User: The target is a bacterial acyl-CoA dehydrogenase family protein: MRFLPTEEQVAFAEAIDEIVEGAGGADIARSWADGDTAAGLALWEQFAELGLLGLRVSEDEGGFGGSLSDLVVVFERLGYHGIPGPYLETVALLPGLVDAATRGELAAGAIATASVDGVA

The starting binder is a nanobody: QVQLQESGGGLVQAGGSLRLSCAASGSTLSILNFGWYRQAPGKEREQVAGILVRRRISYADSVKGRFTISRDNDTVYLQMNSLKPEDTAVYYCAARPFLGPPGEGGYKYWGQGTQVTVSS

This is the structural model for those sequences.
Amino acid sequence: MRFLPTEEQVAFAEAIDEIVEGAGGADIARSWADGDTAAGLALWEQFAELGLLGLRVSEDEGGFGGSLSDLVVVFERLGYHGIPGPYLETVALLPGLVDAATRGELAAGAIATASVDGVA
Amino acid sequence: QVQLQESGGGLVQAGGSLRLSCAASGSTLSILNFGWYRQAPGKEREQVAGILVRRRISYADSVKGRFTISRDNDTVYLQMNSLKPEDTAVYYCAARPFLGPPGEGGYKYWGQGTQVTVSS
């Protein structure tokens, strides 16, 4: 069965495409592979500021409270662009593995990419 | 980094009209939700209108039918008709990330405000 996104999910997809293109598009992954992570980390900080890291954190804990279908829409676009970084681990997995204080930090966008490497 | 700049305030007689503008600049504007807030002297700041990305418009009961919020690209407007002395306040444009926490606390970007004074 083919996934059919809602109007809100279409807006998510369009926003991700716009942010990635503004941050360098395909050059982000190329630079990262060459050891230059500056663009990828800047993109991570931008997504954190926009609330992406709290997508799966409940509203009561300061997050967006998004569904699994919201997650699928977001990760399909990140995958399409080949975006480097631990997005799956941080957005999809980490909320279920940590305490409420750490979920609050996710929702606030306070977790850096380097700090999530040690969770898995 | 989002900056908001209001304009269009001023002195108007009761029953008159004003149109406030909020010029937004910076990155990621397409995924921001916008609102207009006002604060009269000695009172708490209150939301008078909100506009969500591609979803819905809301108004405070005290302005419903008289105020209209709209958005054209990077500019958000508040059309204020049938103004009353009670509408006298500093009006602020505010923006929040699309995926940010709900409520006033999620509004991370604020303008400097524009004074609206309604004389009897």
């Amino acid at each position: 069965m083919r996934f059919l996104p809602t109007e809100e999910q279409v807006a998510f997809a369009e926003a991700i495409d716009e942010i990635v293109e503004g941050a360098g598009g395909a050059d982000i992954a190329r630079s990262w592979a060459d050891g230059d992570t500056a663009a990828g980390l800047a993109l991570w900080e931008q997504f954190a500021e926009l609330g992406l890291l709290g997508l799966r954190v409940s509203e009561d804990e300061g997050g967006f409270g998004g569904s699994l279908s919201d997650l699928v829409v977001v990760f399909e676009r990140l995958g399409y662009h080949g975006i480097p970084g631990p997005y799956l681990e941080t957005v999809a997995l980490l909320p279920g593995l940590v305490d409420a204080a750490t979920r609050g930090e996710l929702a606030a966008g306070a977790i850096a990419t380097a700090s999530v490497d040690g969770v898995a | 980094q989002v900056q908001l700049q209001e304009s269009g305030g001023g002195l108007v007689q009761a029953g008159g009209s004003l149109r406030l503008s909020c010029a937004a600049s910076g990155s990621t504007l397409s995924i921001l939700n916008f609102g207009w807030y006002r604060q009269a002297p000695g009172k708490e700041r209150e939301q008078v209108a909100g506009i969500l990305v591609r979803r819905r418009i809301s108004y405070a009961d005290s302005v419903k039918g008289r105020f209209t919020i709209s958005r054209d690209n990077d500019t958000v407007y508040l059309q204020m008709n049938s103004l009353k002395p009670e509408d006298t306040a500093v009006y602020y444009c505010a923006a929040r990330p699309f995926l940010g926490p709900p409520g006033e606390g999620g509004y991370k970007y604020w303008g400097q405000g524009t004074q609206v004074t309604v004389s009897s």

Where is the site?

Advisor: It spans helical target residues within E7–I19 and Q46–L50, plus V74, and loop residues within G51–F64. Numbering runs sequentially along each chain, without an antibody scheme. Every structure and every gain, loss or tie here is computed rather than measured. The starting nanobody has no reliable predicted pose.

User: Classify the effect of binder mutations L32→Y and R54→K on binding: increased, decreased or unchanged?

Advisor: Increased, by prediction, making this mutant the incumbent, the design to build on. A defined pose appears, with Y32 in CDR1 resting against target E49 and hydrogen-bonding to it, which leucine's side chain cannot do. K54 in CDR2 has no consistent partner. That suggests the tyrosine matters, though neither mutation is isolated.

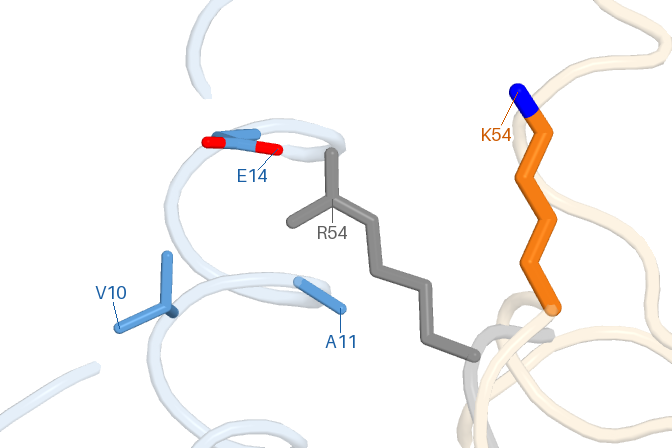
R54→K near target V10, A11 and E14, with the old side chain gray, the new orange and target residues blue. Dashes in these pictures mark polar contacts in a single prediction; only those that persist from model to model count as bonds in the text.

User: Good or bad for binding: K108→H?

Advisor: Bad, in the model. K108 in CDR3 forms a salt bridge with target E49, whereas the shorter, mostly neutral histidine holds no contact. Binder L99 also loses target L55, and new loop contacts at target G63 and F64 apparently cannot compensate.

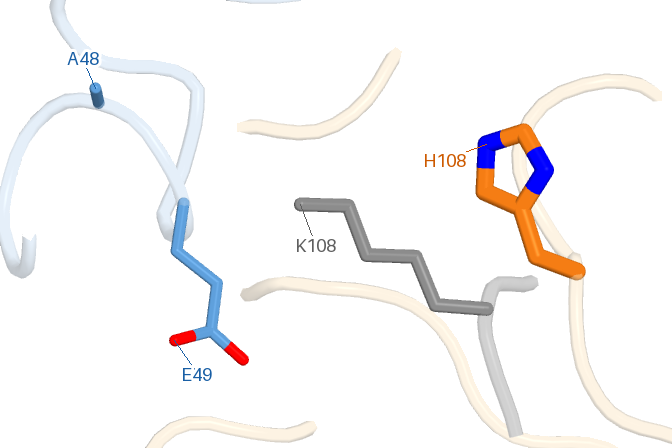
K108→H beside target A48 and E49.

User: True or false: R55→G with P97→S would boost affinity.

Advisor: False; predicted affinity drops sharply, and no reliable pose remains. Binder R55 only grazes target E7, while P97 in CDR3 lies against target E49 and L50. Losing proline's packing and rigidity may unsettle the loop, but either mutation could be responsible.

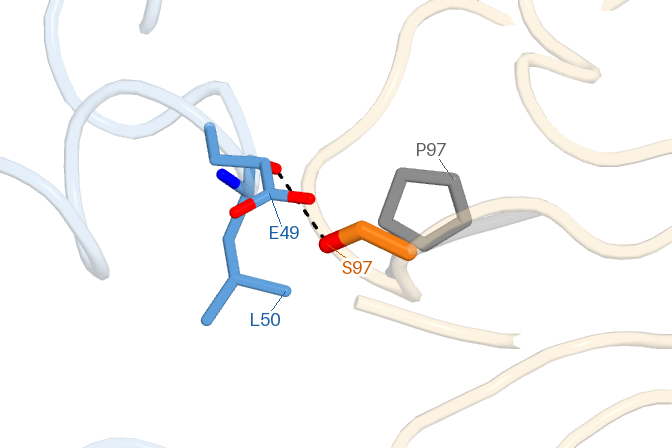
P97→S beside target E49 and L50.

User: Describe the change in predicted affinity from P102→K.

Advisor: Predicted affinity holds steady, so P102 stays. Lysine keeps proline's contact with target E59, adds F64 and forms a salt bridge with E8. The cost of desolvating and ordering a flexible charged side chain may cancel the gain.

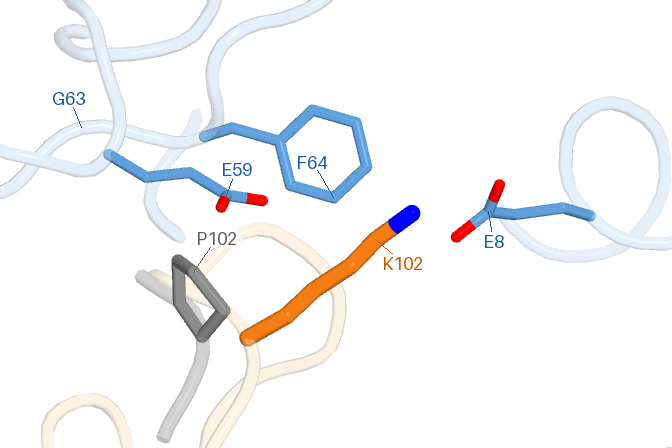
P102→K among target E8, E59, G63 and F64.

User: Does G100→M strengthen binding?

Advisor: No, predicted binding gets weaker. G100 in CDR3 skims target L50, G51 and F64; with methionine, the pose becomes uncertain. The loop may need glycine's small size or backbone freedom here.

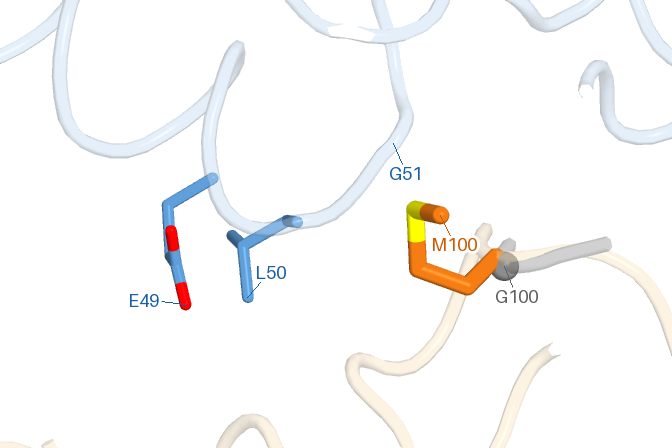
G100→M near target E49, L50 and G51.

User: What do Y32→I and P102→F do to affinity?

Advisor: They lower predicted affinity greatly, leaving no dependable pose. Isoleucine cannot reproduce tyrosine's hydrogen bond to target E49, and phenylalanine replaces a compact proline against target E59. Their separate effects are unresolved.

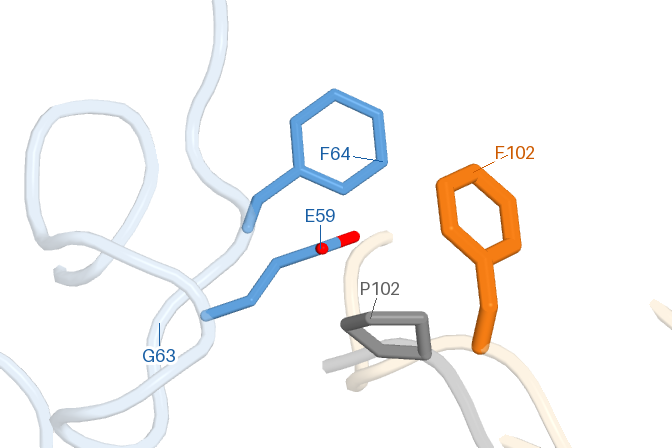
P102→F near target E59, G63 and F64.

User: Is binding increased, decreased or unchanged by L99→W with K108→N?

Advisor: Essentially unchanged in the prediction, so the incumbent stands. L99 in CDR3 sits in a hydrophobic pocket formed by target F12, L50, G51, L52, L55 and F64. Tryptophan gives up L55 but reaches I16, I19 and F47 there. Meanwhile, binder N108 loses the salt bridge to target E49, so opposing effects may cancel.

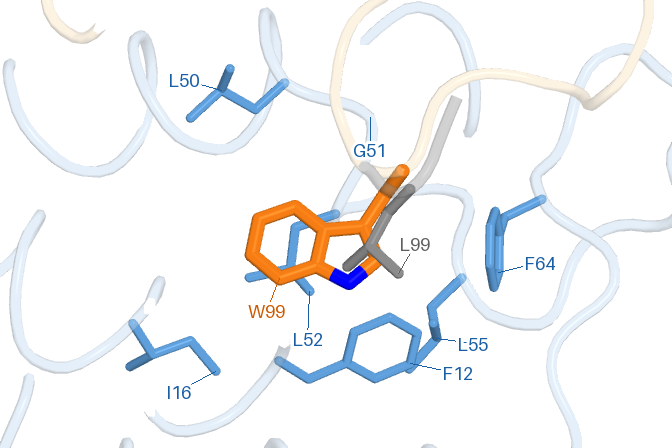
L99→W among target F12, I16, L50, L52 and F64.

User: Are T28→N and Y32→K together good or bad for binding?

Advisor: Very bad, as modelled, with no trustworthy pose. Binder T28 only brushes target E18 and I19, whereas Y32 packs and hydrogen-bonds with target E49. Lysine's complementary charge may be a poor substitute for that ring, although N28 could also hurt.

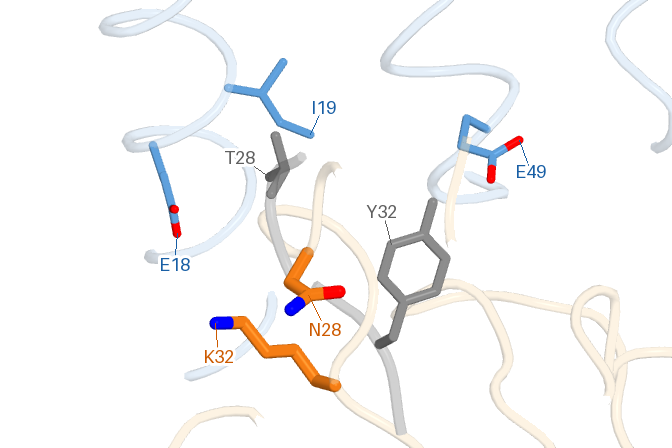
Y32→K and T28→N laid onto the incumbent's pose, near target E18, I19 and E49.

User: True or false: P97→F with P101→G would raise affinity.

Advisor: False; computed affinity falls steeply, and the pose is unresolved. Binder P97 contacts target E49 and L50, and binder P101 contacts target G62. Removing two prolines may loosen CDR3, or phenylalanine may not fit.

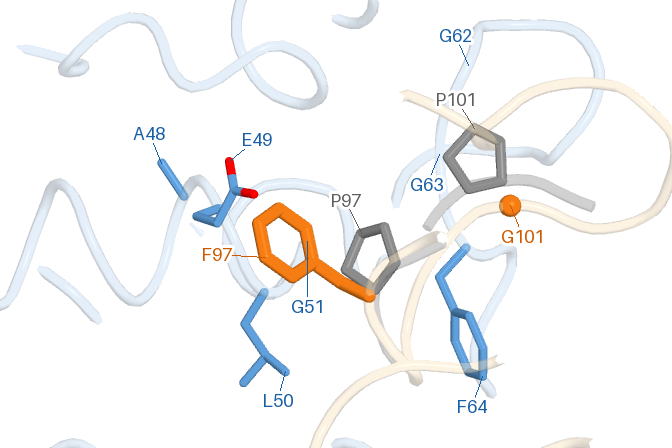
P97→F and P101→G laid onto the incumbent's pose, near target E49, L50, G62 and G63.

User: How does predicted affinity change with L99→W alone?

Advisor: Predicted affinity rises, and this mutant becomes the incumbent. The larger ring again reaches target I16, I19 and F47, probably filling the pocket better, while the backbone hydrogen bond to target L50 persists. Binder Y32 also gains contact with target L50. The earlier tie differs only by K108→N, so losing that lysine evidently masks tryptophan's benefit.

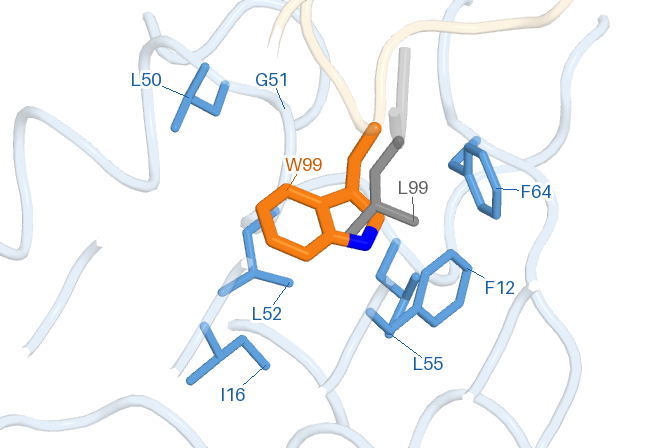
L99→W among target F12, I16, L50, L55 and F64.

User: Does W99→L with P101→G strengthen binding?

Advisor: No, modelled binding gets much weaker. Leucine withdraws from target I16, I19 and F47, and glycine trades proline's packing on target G62 for a glancing touch of G63. Binder Y32 and K54 also lose target L50 and A11, respectively. Undoing the tryptophan's gain probably explains at least part of this.

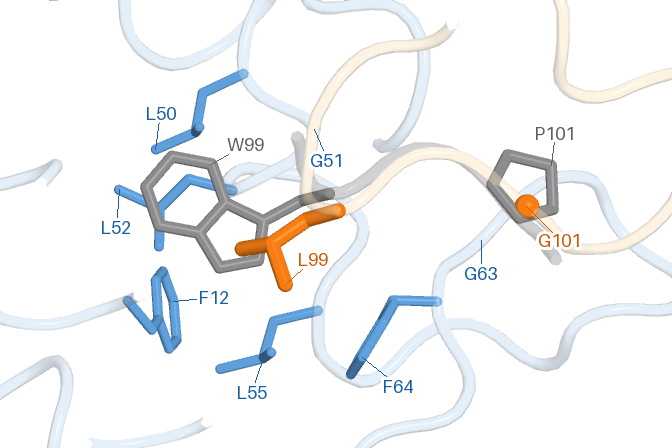
W99→L and P101→G near target F12, L50, G63 and F64.

User: What do I31→L and K54→F do to affinity?

Advisor: They raise predicted affinity, and both enter the incumbent. L31 in CDR1 touches the same target residues as isoleucine: A15, I19 and L50. F54 keeps lysine's contact with target A11 and adds E14. Binder Y32 and W99 gain packing on target E49 and A15, respectively. A closer hydrophobic fit along the helix is plausible, but the credit belongs to the pair.

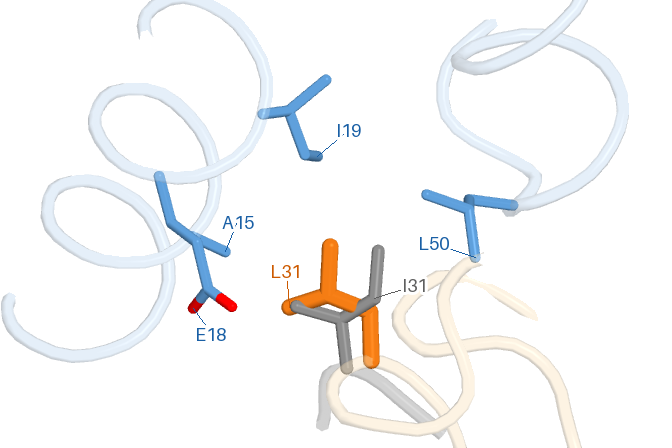
I31→L beside target A15, E18, I19 and L50.

User: Classify binding after P102→Y as increased, decreased or unchanged.

Advisor: About unchanged, by prediction, so proline remains. Tyrosine preserves packing on target E59 and F64 and adds hydrogen bonds to target E8 and, through backbone, E59. As with lysine, extra polar contacts here may merely replace interactions with water.

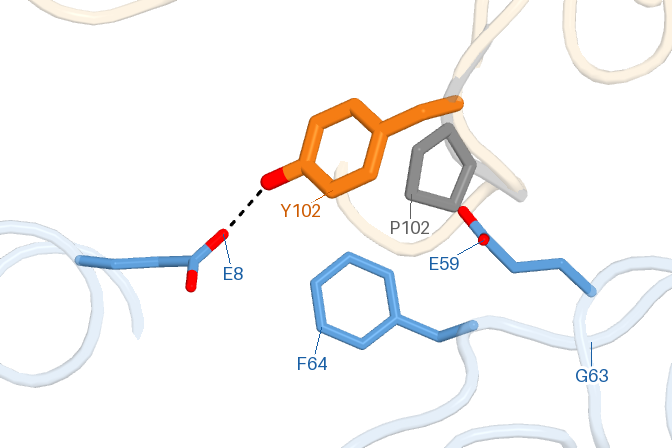
P102→Y among target E8, E59, G63 and F64.

User: Good or bad for binding: P101→G alone?

Advisor: Neither, in the model, and the incumbent stays. Packing on target G62 and G63 fades, and binder S30 loses its hydrogen bond to target E18, while binder K108 gains one to the backbone of target E49. This tolerance suggests the accompanying mutations drive the earlier losses involving P101→G, though the backgrounds differ.

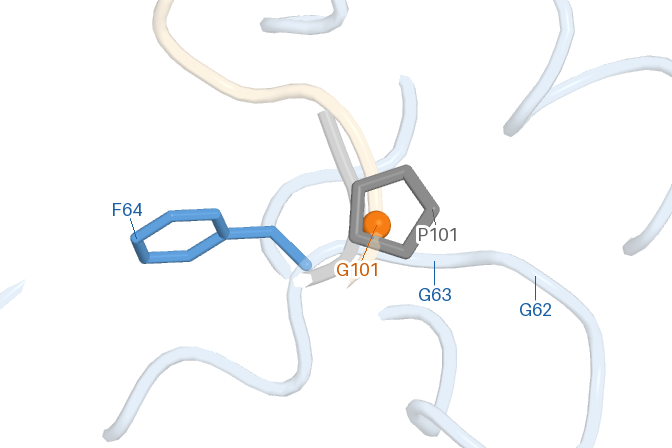
P101→G beside target G62, G63 and F64.

User: True or false: F98→W would boost affinity.

Advisor: False; expected affinity goes down. F98 in CDR3 lies against target A11, F12 and A15, and tryptophan loses A15. Binder S30, L31 and Y32 each lose an interaction too, suggesting that the extra bulk displaces CDR1.

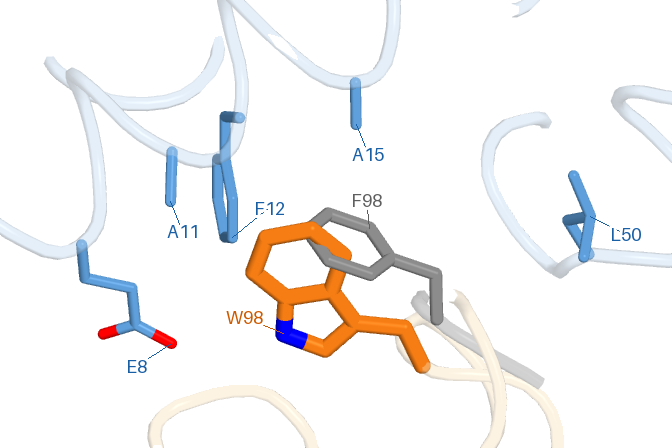
F98→W near target A11, F12 and A15.

User: Describe the change in predicted affinity from F98→I.

Advisor: Predicted affinity rises, giving a new incumbent. Isoleucine touches only target F12. At target E49, binder K108 gains a hydrogen bond to the backbone while binder Y32 loses its packing. The contacts alone do not explain the gain; a smaller side chain may let its neighbours settle better.

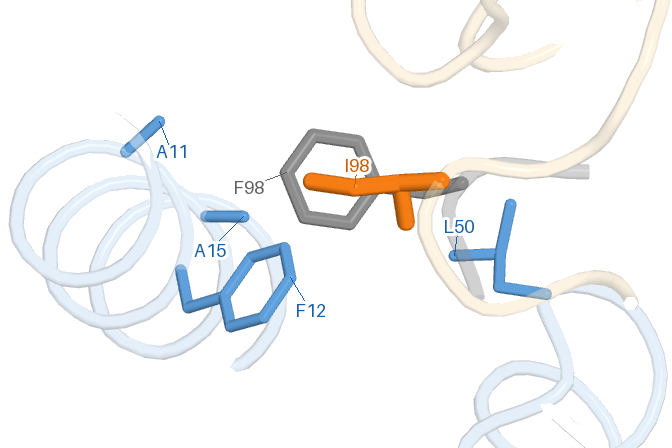
F98→I near target A11, F12, A15 and L50.

User: Does S30→A with F54→L strengthen binding?

Advisor: No, computed binding weakens. Alanine lacks the hydroxyl that bonds S30 to target E18. Leucine retains the partners F54 now has, target E7, E8 and A11. The missing hydrogen bond is a plausible cause, though leucine's smaller surface may contribute.

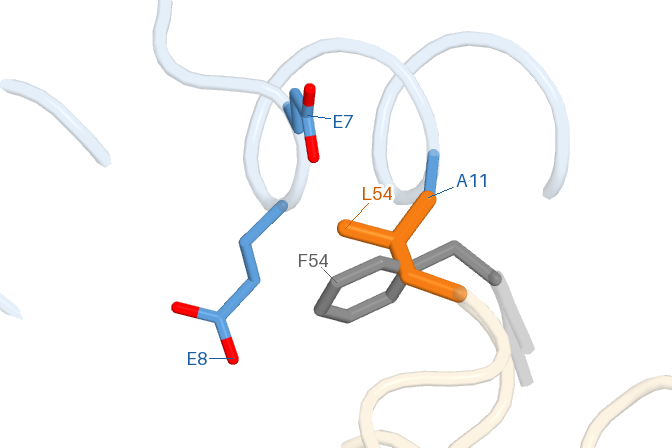
F54→L beside target E7, E8 and A11.

User: What do F54→N and P101→T do to affinity?

Advisor: Nothing meaningful; predicted affinity holds steady, and neither is kept. Asparagine scarcely reaches target E7, E8 and A11, where phenylalanine packs. Threonine replaces proline's packing on target G62 and G63 with hydrogen bonds to their backbone, and touches target E59. A gain there may offset a loss in CDR2.

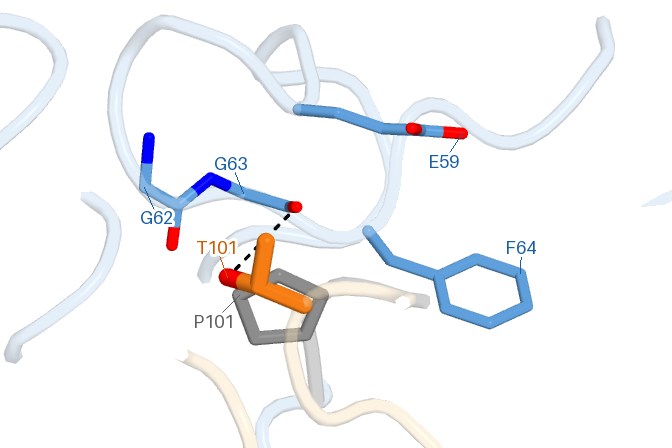
P101→T among target E59, G62, G63 and F64.

User: Which design comes out best overall?

Advisor: The incumbent carrying I31→L, L32→Y, R54→F, F98→I and L99→W. It has a confidently modelled interface and is predicted to bind far better than the start: QVQLQESGGGLVQAGGSLRLSCAASGSTLSLYNFGWYRQAPGKEREQVAGILVFRRISYADSVKGRFTISRDNDTVYLQMNSLKPEDTAVYYCAARPIWGPPGEGGYKYWGQGTQVTVSS

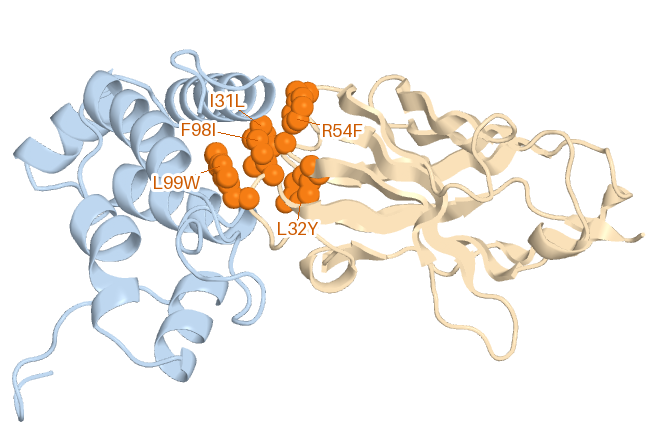
The whole final complex, with the target pale blue, the binder pale orange and side chains that differ from the start as orange spheres.

User: What does this target want from a binder?

Advisor: The predictions favor a large hydrophobic anchor with polar contacts around it. Binder W99 fills the pocket lined by target F12, I16, I19, F47, L50 and L52. Beside it, binder position 98 does best with compact isoleucine, ahead of phenylalanine and then tryptophan. Binder L31 and F54, favored as a pair, cover the neighbouring helical surface.

At the rim, target E49 takes a salt bridge from binder K108 and hydrogen bonds from binder Y32 and Y109. Binder S30 bonds to target E18, and binder R56 pairs with target E7, although R56 and Y109 are untested by mutation. Binder positions 101 and 102 tolerate several side chains, but added polar contacts there bring no net predicted gain.

The predictions argue against replacing K108 with histidine or asparagine, shrinking W99, or adding bulk at 98 or 100. Y32 and P97 are also best retained: every mutant replacing either fares far worse, though each carries a second mutation.